# Fitting a nanobody to a bird beta-glucosidase

A tryptophan, with its broad, flat ring, was the most distinctive residue of this site on a beta-glucosidase from birds (Neognathae). Near it lay a short helix, strands bearing leucine, valine and phenylalanine, and tyrosine-rich loops. The binder was a 125-residue nanobody. All structures and outcomes here came from a prediction model, not from laboratory measurement.

Target sequence: MENYTMEGRTYRYYGQEAPLYPFGYGLSYTTFQYRDLVLSPPALPVCANLSVSVVLENTGQRDGEEVVQLYLRWEQSSVPVPRWQLVAFRRVAVLAGRETKLSFQVVAEQRAIWAQDWHLEPGTFTLFVGGQQPGQQMRVPSEVLSARFTVTGAARPLRGC

Starting nanobody: QVQLVESGGGLVQAGGSLRLSCAASGRTSIILQVGWFRQAPGKEREFVAAIIFLGDSTYYADSVKGRFTISRDNAKNTVYLQMNSLKPEDTAVYYCAAQAPVRPDVSNPNEYPYWGQGTQVTVSS

The predicted pose of the binder on its target:
Amino acid sequence: MENYTMEGRTYRYYGQEAPLYPFGYGLSYTTFQYRDLVLSPPALPVCANLSVSVVLENTGQRDGEEVVQLYLRWEQSSVPVPRWQLVAFRRVAVLAGRETKLSFQVVAEQRAIWAQDWHLEPGTFTLFVGGQQPGQQMRVPSEVLSARFTVTGAARPLRGC
Amino acid sequence: QVQLVESGGGLVQAGGSLRLSCAASGRTSIILQVGWFRQAPGKEREFVAAIIFLGDSTYYADSVKGRFTISRDNAKNTVYLQMNSLKPEDTAVYYCAAQAPVRPDVSNPNEYPYWGQGTQVTVSS
């Protein structure tokens, strides 16, 4: 159980880590743009959820689907954590030239870290939204928007939420 | 809050098959990865298989590769473990575990915050 170490060598915390989706996954016959990323509230207690809204526009000439992906980065953590963690995704169809507003919840449980137990910590986080993992090299680059939010209060066990 | 319930365990003769189910309830929309682990008496819990929901990527321990298949039915919030060509050494309590954010080490039980109660699989000679 505790024999599998959580030390930094077990996780990739630098930009050399392989993406969850390999280069070229989700090939698109159209292009997409993200805008108007809003996090609400921008500061929240450790057990609270974050509301996320973003606009996805099909900027190309063909109807298409985008796999919208949300990634979380801890800007500080008491233990080593992976550089990027996927926290939500959704396949969204958008007609050529049209746009849609998307809403997601990033729940407190998705910020939990392991250090002898699962717990939540205060601190600063960055949320990324886009059609690819942040920093993933793509032949046709897609936008990845980001915004920060803060989590306030004392650290506490996940089960106490 | 997420609850996981395993089912499908039982007694089977060597060479036989079983299909385990891991049904999720509660806030299931946050589950992005499910792993199966097993624990035989006197042994540590060991990784069996995992599926990452984005792209349905699957991973297997060497001891089960080619014999076990992990899959999911998103509509039913259920992950399955199809176990074929069962051997006496597959005898164990099998647990499903769920992870909210996807973590790079699918085989580390400490990276899974949610666990089922386990289901017994017994393979007789």
């Amino acid at each position: 159980m505790e024999n599998y170490t959580m030390e930094g060598r077990t996780y990739r915390y630098y930009g050399q880590e392989a993406p969850l989706y390999p280069f070229g996954y989700g090939l698109s016959y159209t292009t997409f743009q993200y805008r108007d990323l809003v996090l609400s509230p921008p500061a929240l207690p450790v057990c609270a959820n974050l509301s996320v809204s973003v606009v996805l526009e099909n900027t190309g000439q063909r109807d298409g689907e985008e796999v919208v992906q949300l990634y979380l980065r801890w800007e500080q953590s008491s233990v080593p954590v992976p550089r990027w963690q996927l926290v939500a995704f959704r396949r969204v169809a958008v007609l050529a030239g049209r746009e849609t507003k998307l809403s997601f919840q990033v729940v407190a449980e998705q910020r939990a870290i392991w250090a002898q137990d699962w717990h939540l910590e205060p601190g600063t986080f960055t949320l990324f939204v886009g059609g690819q993992q942040p920093g993933q090299q793509m032949r046709v680059p897609s936008e990845v928007l980001s915004a920060r939010f803060t989590v306030t209060g004392a650290a506490r066990p996940l089960r106490g939420c | 809050q997420v609850q996981l319930v395993e089912s499908g365990g039982g007694l089977v003769q060597a060479g036989g098959s079983l299909r385990l189910s891991c049904a999720a309830s509660g806030r299931t929309s946050i589950i992005l990865q499910v792993g199966w682990f097993r624990q035989a008496p006197g042994k540590e819990r060991e990784f069996v298989a995992a599926i990452i929901f984005l792209g349905d990527s699957t991973y297997y321990a060497d001891s089960v590769k080619g014999r076990f298949t992990i899959s999911r039915d998103n509509a039913k919030n259920t992950v399955y473990l199809q176990m074929n060509s069962l051997k006496p050494e597959d005898t164990a309590v099998y647990y499903c575990a769920a992870q909210a954010p996807v973590r790079p080490d699918v085989s580390n039980p400490n990276e899974y915050p949610y666990w089922g109660q386990g289901t017994q699989v017994t393979v007789s000679s």

Numbering runs sequentially along each chain, without an antibody scheme. Initially, the nanobody's CDR1 and CDR2 covered target L86, V87, F89 and V107, while CDR3 stretched from Q85 to W118. Each candidate was built on the best design so far, called the reference, and compared with it.

## Candidate 1: R103Y

In CDR3, R103 hydrogen-bonded to target Q85 and the A112 backbone, and lay against W118. With tyrosine, predicted binding was unchanged. The pose shifted, the ring settled on target P82, and binder Y59 reached target Y11, perhaps offsetting the lost bonds.

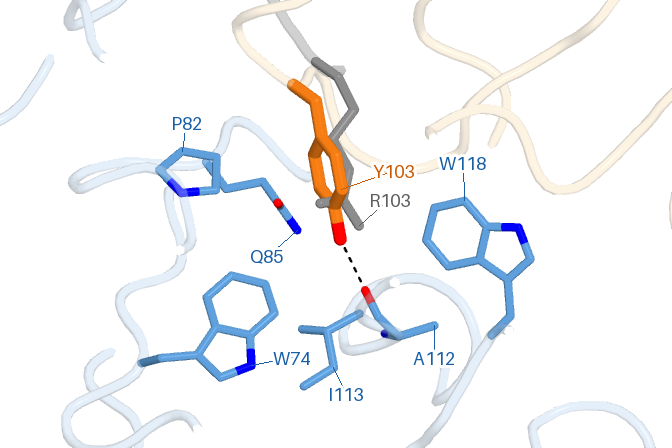
R103Y near target P82, Q85 and W118, with the old side chain gray, the new one orange and target residues blue. The close-ups each come from a single predicted structure, whose polar contacts are dashed; only those that persist from model to model count as bonds in the text.

## Candidate 2: V102Q and N108I

Binder V102 touched target L20 and L86, pairing backbones with L86; N108, also in CDR3, had no steady partner. The edits were predicted to be harmless. Glutamine kept those contacts and added a hydrogen bond to the target's P19 backbone, while isoleucine grazed Y13 and Y14. Backbone pairing needs no particular side chain, which may explain the tolerance.

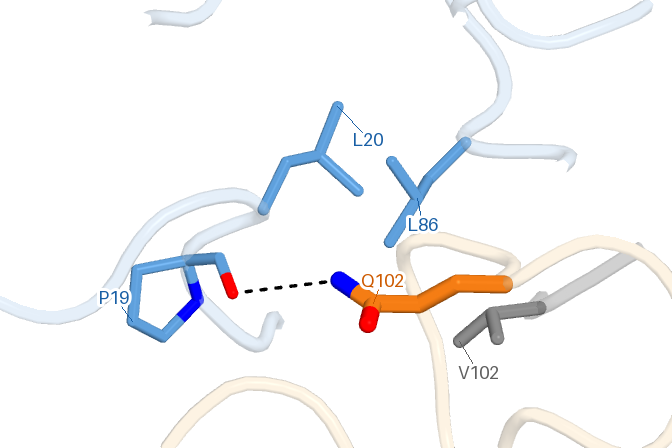
V102Q beside target P19, L20 and L86.

## Candidate 3: P113M

Late in CDR3, P113 rested on target W118. Methionine ranked higher and became the reference. In a shifted pose, it kept W118 and also reached target E109 and L158. A longer hydrophobic side chain probably filled space that proline had left open.

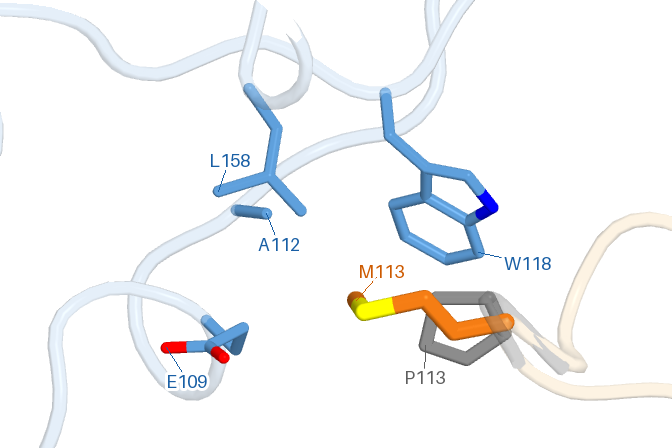
P113M among target E109, W118 and L158.

## Candidate 4: M113I

The new methionine spanned target E109, W118 and L158. Swapping in isoleucine left predicted affinity level, so methionine stayed. Isoleucine touched the same residues, and binder Y112 gained a backbone hydrogen bond to W118. The patch seemed to accept either hydrophobic shape.

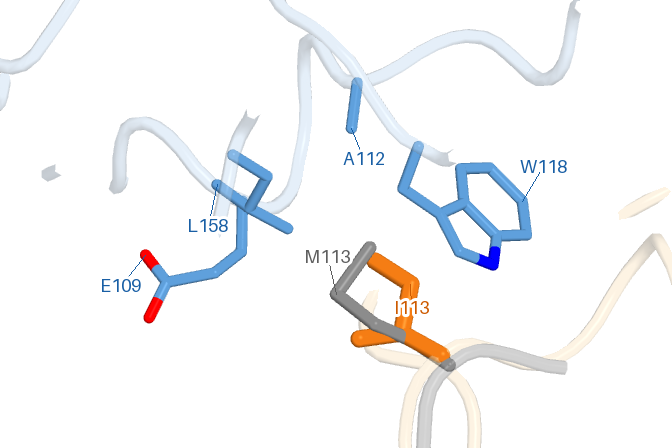
M113I with target E109, W118 and L158.

## Candidate 5: Y112K

Y112 in CDR3 only brushed target W118. Lysine was computed to be highly unfavorable, and the model could not place the nanobody confidently. So slight a contact did not explain this; the ring may have supported CDR3's own shape.

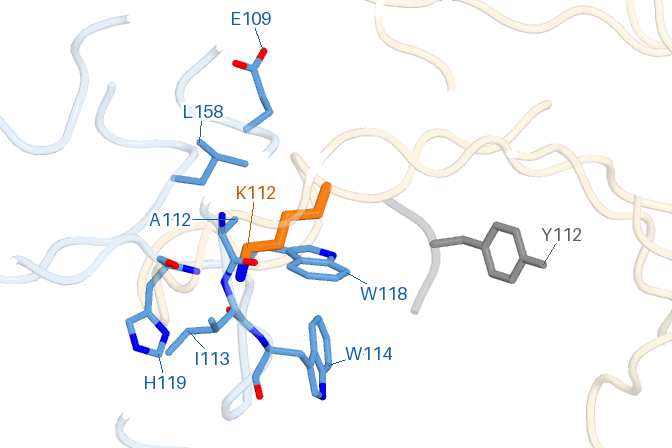
Y112K laid onto the earlier design's pose, near target W114 and W118.

## Candidate 6: Y59W and V106D

Y59 in CDR2 skimmed target Y11 and Y13, while V106 in CDR3 lacked a lasting contact. This candidate ranked alongside the reference. Neither new side chain found a steady partner, suggesting both were peripheral in this pose. Elsewhere, binder L54 met target F23, and binder P104 formed a backbone hydrogen bond to target R12.

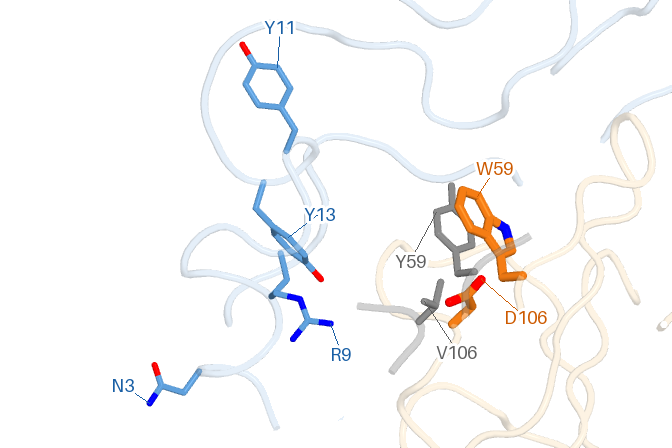
Y59W and V106D near target R9, Y11 and Y13.

## Candidate 7: D105P

D105, midway along CDR3, leaned on target R9. Proline made no difference to predicted binding. The pose moved and proline met target Y13, apparently trading one modest contact for another.

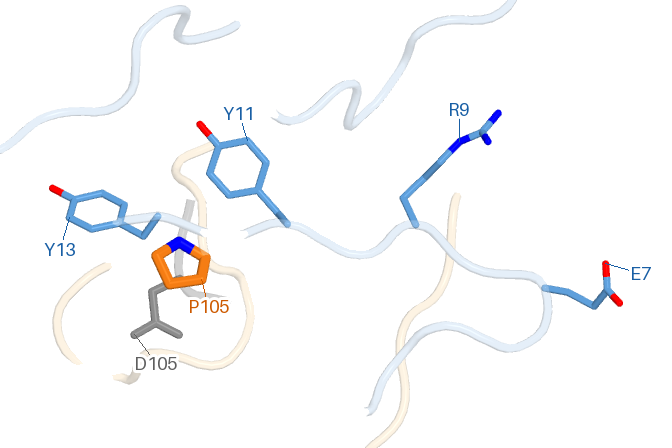
D105P near target R9 and Y13.

## Candidate 8: N110S and Y112F

In CDR3, N110 lay on target W114, and Y112 at the edge of W118. Together, the edits were computed to be neutral. Both new residues only skimmed W118, and binder P104 gained target Y13. Phenylalanine's acceptance, unlike lysine's, suggested that the ring at 112 mattered more than its hydroxyl.

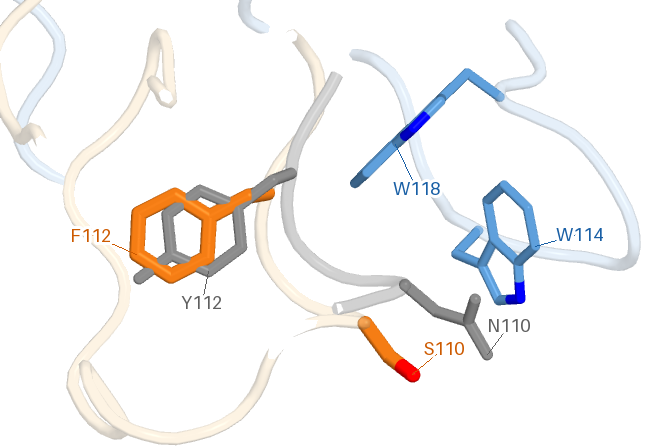
N110S and Y112F beside target W114 and W118.

## Candidate 9: L54F

L54 in CDR2 nestled among target Y21, Y25, Q69, L86 and F89. Predicted affinity held steady with phenylalanine. It kept those neighbors and added target V67, so this largely hydrophobic patch seemed roomy but already well served by leucine.

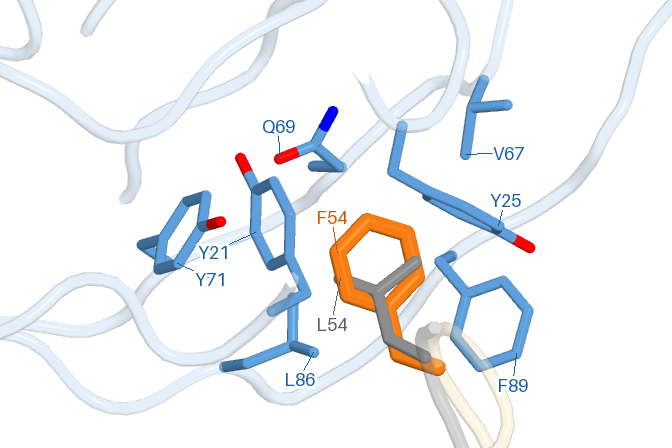
L54F among target Y21, Y25, V67, Q69, L86 and F89.

## Candidate 10: P101E and E111D

Within CDR3, P101 pressed against target Q85 and Q110, while E111 scarcely reached W118. Predicted binding was sharply reduced. Glutamate retained only Q85, aspartate remained marginal, and binder A100 gained a backbone hydrogen bond to target Q110. Confining a charge at 101 may have been costly, but neither edit was tested alone.

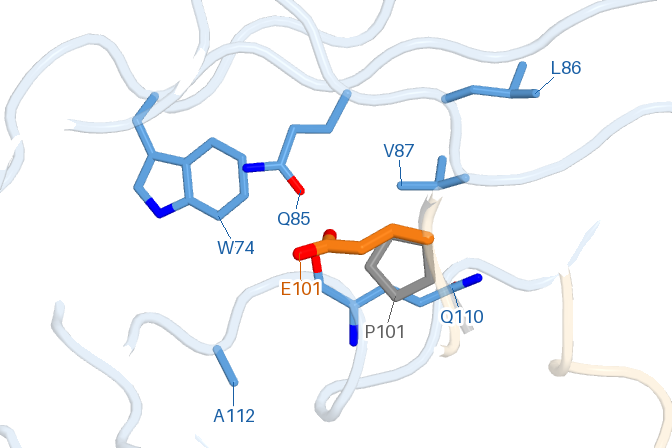
P101E near target Q85, V87 and Q110.

## Candidate 11: P101A

The same proline, between target Q85 and Q110, became alanine. Predicted affinity increased, making this the reference. Alanine touched only Q85, while binder A100 and Y112 gained backbone hydrogen bonds to target Q110 and W118, respectively. A small, uncharged residue may have let the loop settle better. The Q110 bond alone was an unlikely explanation, since candidate 10 had it too.

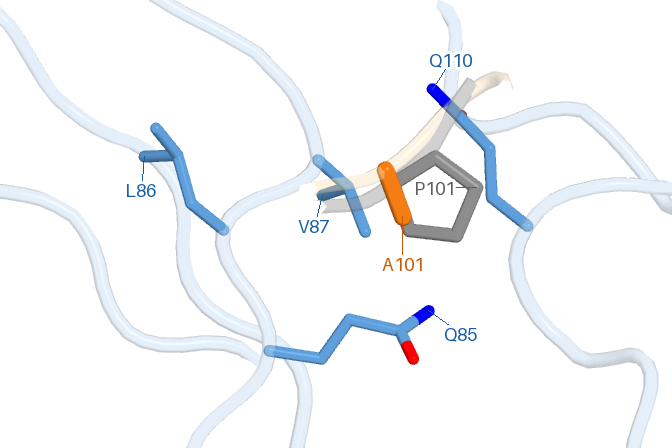
P101A beside target Q85 and Q110.

## Candidate 12: P104L

P104 in CDR3 contacted target Y11, Y13 and P82. Leucine was predicted to be harmless. In an altered pose, it touched target Y13 and P19 and made a backbone hydrogen bond to Y13, plausibly an even exchange.

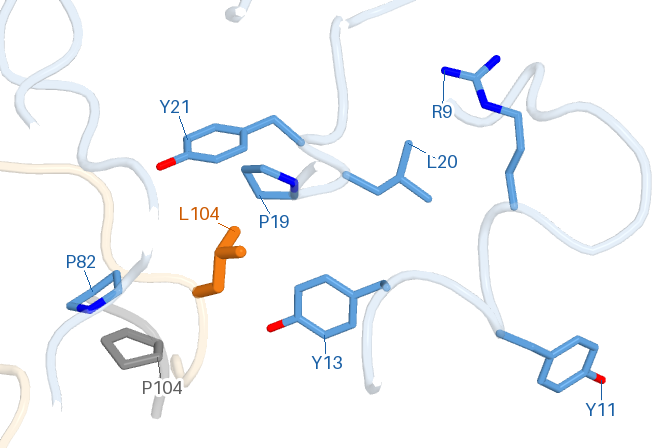
P104L near target Y11, Y13, P19 and P82.

## Candidate 13: V102W and R103F

Binder V102 paired backbones with target L86, while R103 touched P82 and hydrogen-bonded to Q85. The doubly aromatic candidate ranked far lower. Tryptophan kept the pairing and met target F23 and W84; phenylalanine met R12, Q85 and W118. However, the pose shifted, and both the Q85 hydrogen bond and binder Y112's bond to W118 disappeared. The combined bulk may have displaced the loop, though the edits' separate effects remained unknown.

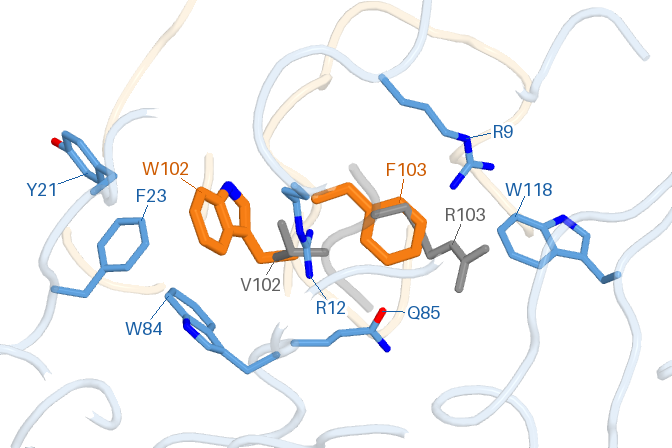
V102W and R103F near target R12, F23, W84, Q85 and W118.

## Candidate 14: P104T

Binder P104, against target Y11, Y13 and P82, was next replaced by threonine. Predicted binding was again unchanged. The pose adjusted and threonine rested on target R12. Proline, leucine and threonine fared alike, suggesting no specific pocket.

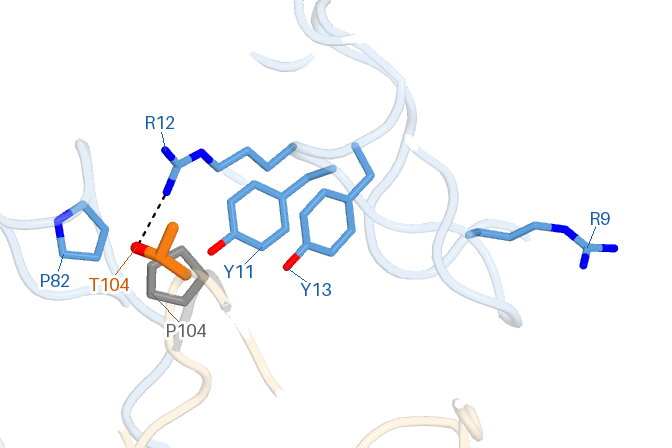
P104T near target R12, Y13 and P82.

## Candidate 15: F53Y

F53 in CDR2 sat against target F89. Tyrosine ranked about the same. The ring contact survived a pose shift, although binder L32 lost target L86. The added hydroxyl seemed to contribute little.

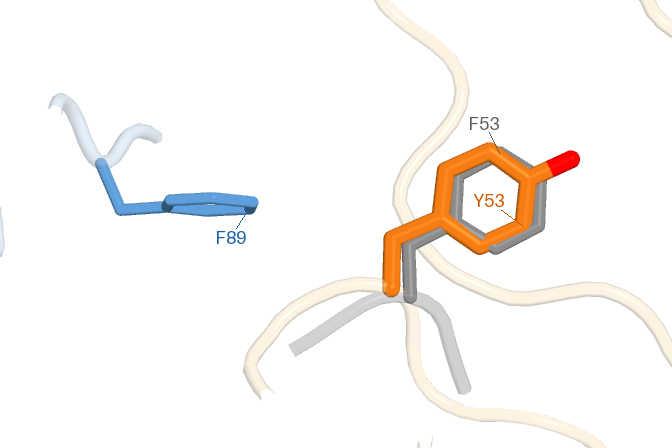
F53Y against target F89.

## Candidate 16: A100P and D105Y

In CDR3, A100 made a backbone hydrogen bond to target Q110, and D105 formed a salt bridge with target R9. The pair was computed to be favorable and became the reference. In a shifted pose, proline kept the bond and packed against target E109 and Q110, while tyrosine lay among Y4, Y13 and E17. Binder R103 and E111 gained hydrogen bonds to target Y4, and P104 touched it too. Loop stiffening, broader packing or both could have been responsible.

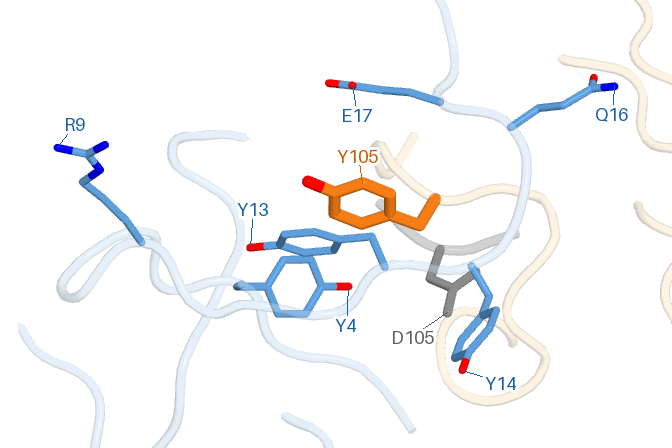
D105Y among target Y4, R9, Y13 and E17.

## Candidate 17: Y105K

Binder Y105 contacted target Y4, Y13 and E17. With lysine, predicted affinity stayed level, and tyrosine was retained. Lysine hydrogen-bonded to target Y4, while binder R103 and E111 lost their bonds to it. Neither the ring nor that network appeared essential.

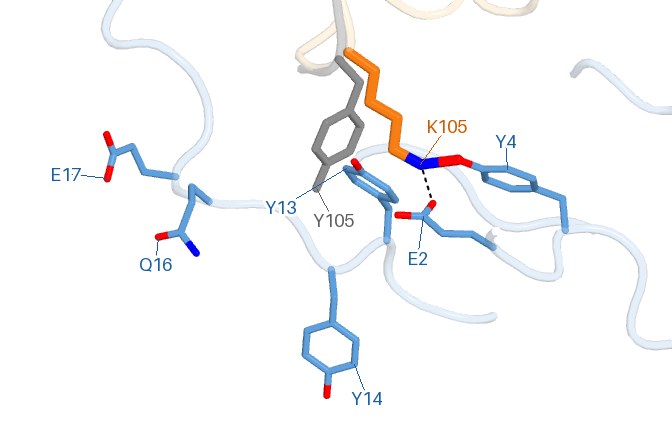
Y105K near target Y4, Y13 and E17.

## The best design and what the target wants

Candidate 16 was the best overall, carrying A100P, P101A, D105Y and P113M. It ranked far higher than the start, with a confidently predicted interface.

Final nanobody: QVQLVESGGGLVQAGGSLRLSCAASGRTSIILQVGWFRQAPGKEREFVAAIIFLGDSTYYADSVKGRFTISRDNAKNTVYLQMNSLKPEDTAVYYCAAQPAVRPYVSNPNEYMYWGQGTQVTVSS

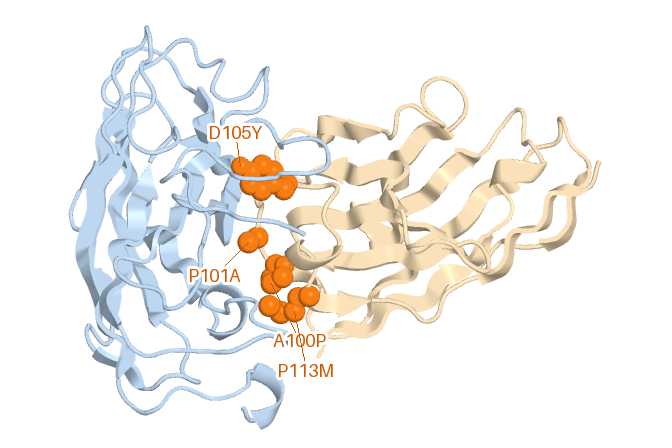
The final complex, with the target pale blue, the binder pale orange and side chains differing from the start as orange spheres.

The predictions favored hydrophobic cover on the target's strands: binder L32 on V87 and F89, an aromatic at 53 on F89, and leucine or phenylalanine at 54 on L86 and F89. In CDR1, the final design also kept I30 on target V107 and R27's salt bridge to target E109, though neither was varied.

In CDR3, they favored methionine or isoleucine at 113 against target W118 and L158, an aromatic at 112, small alanine at 101, and a moderately sized residue at 102 pairing backbones with target L86. Proline at 100, on the target's helix, helped in combination with tyrosine at 105, while positions 104 and 105 tolerated varied chemistry.

The models argued against lysine at 112, P101E combined with E111D, and adjacent bulky aromatics at 102 and 103. Extra contacts alone often left predicted binding unchanged.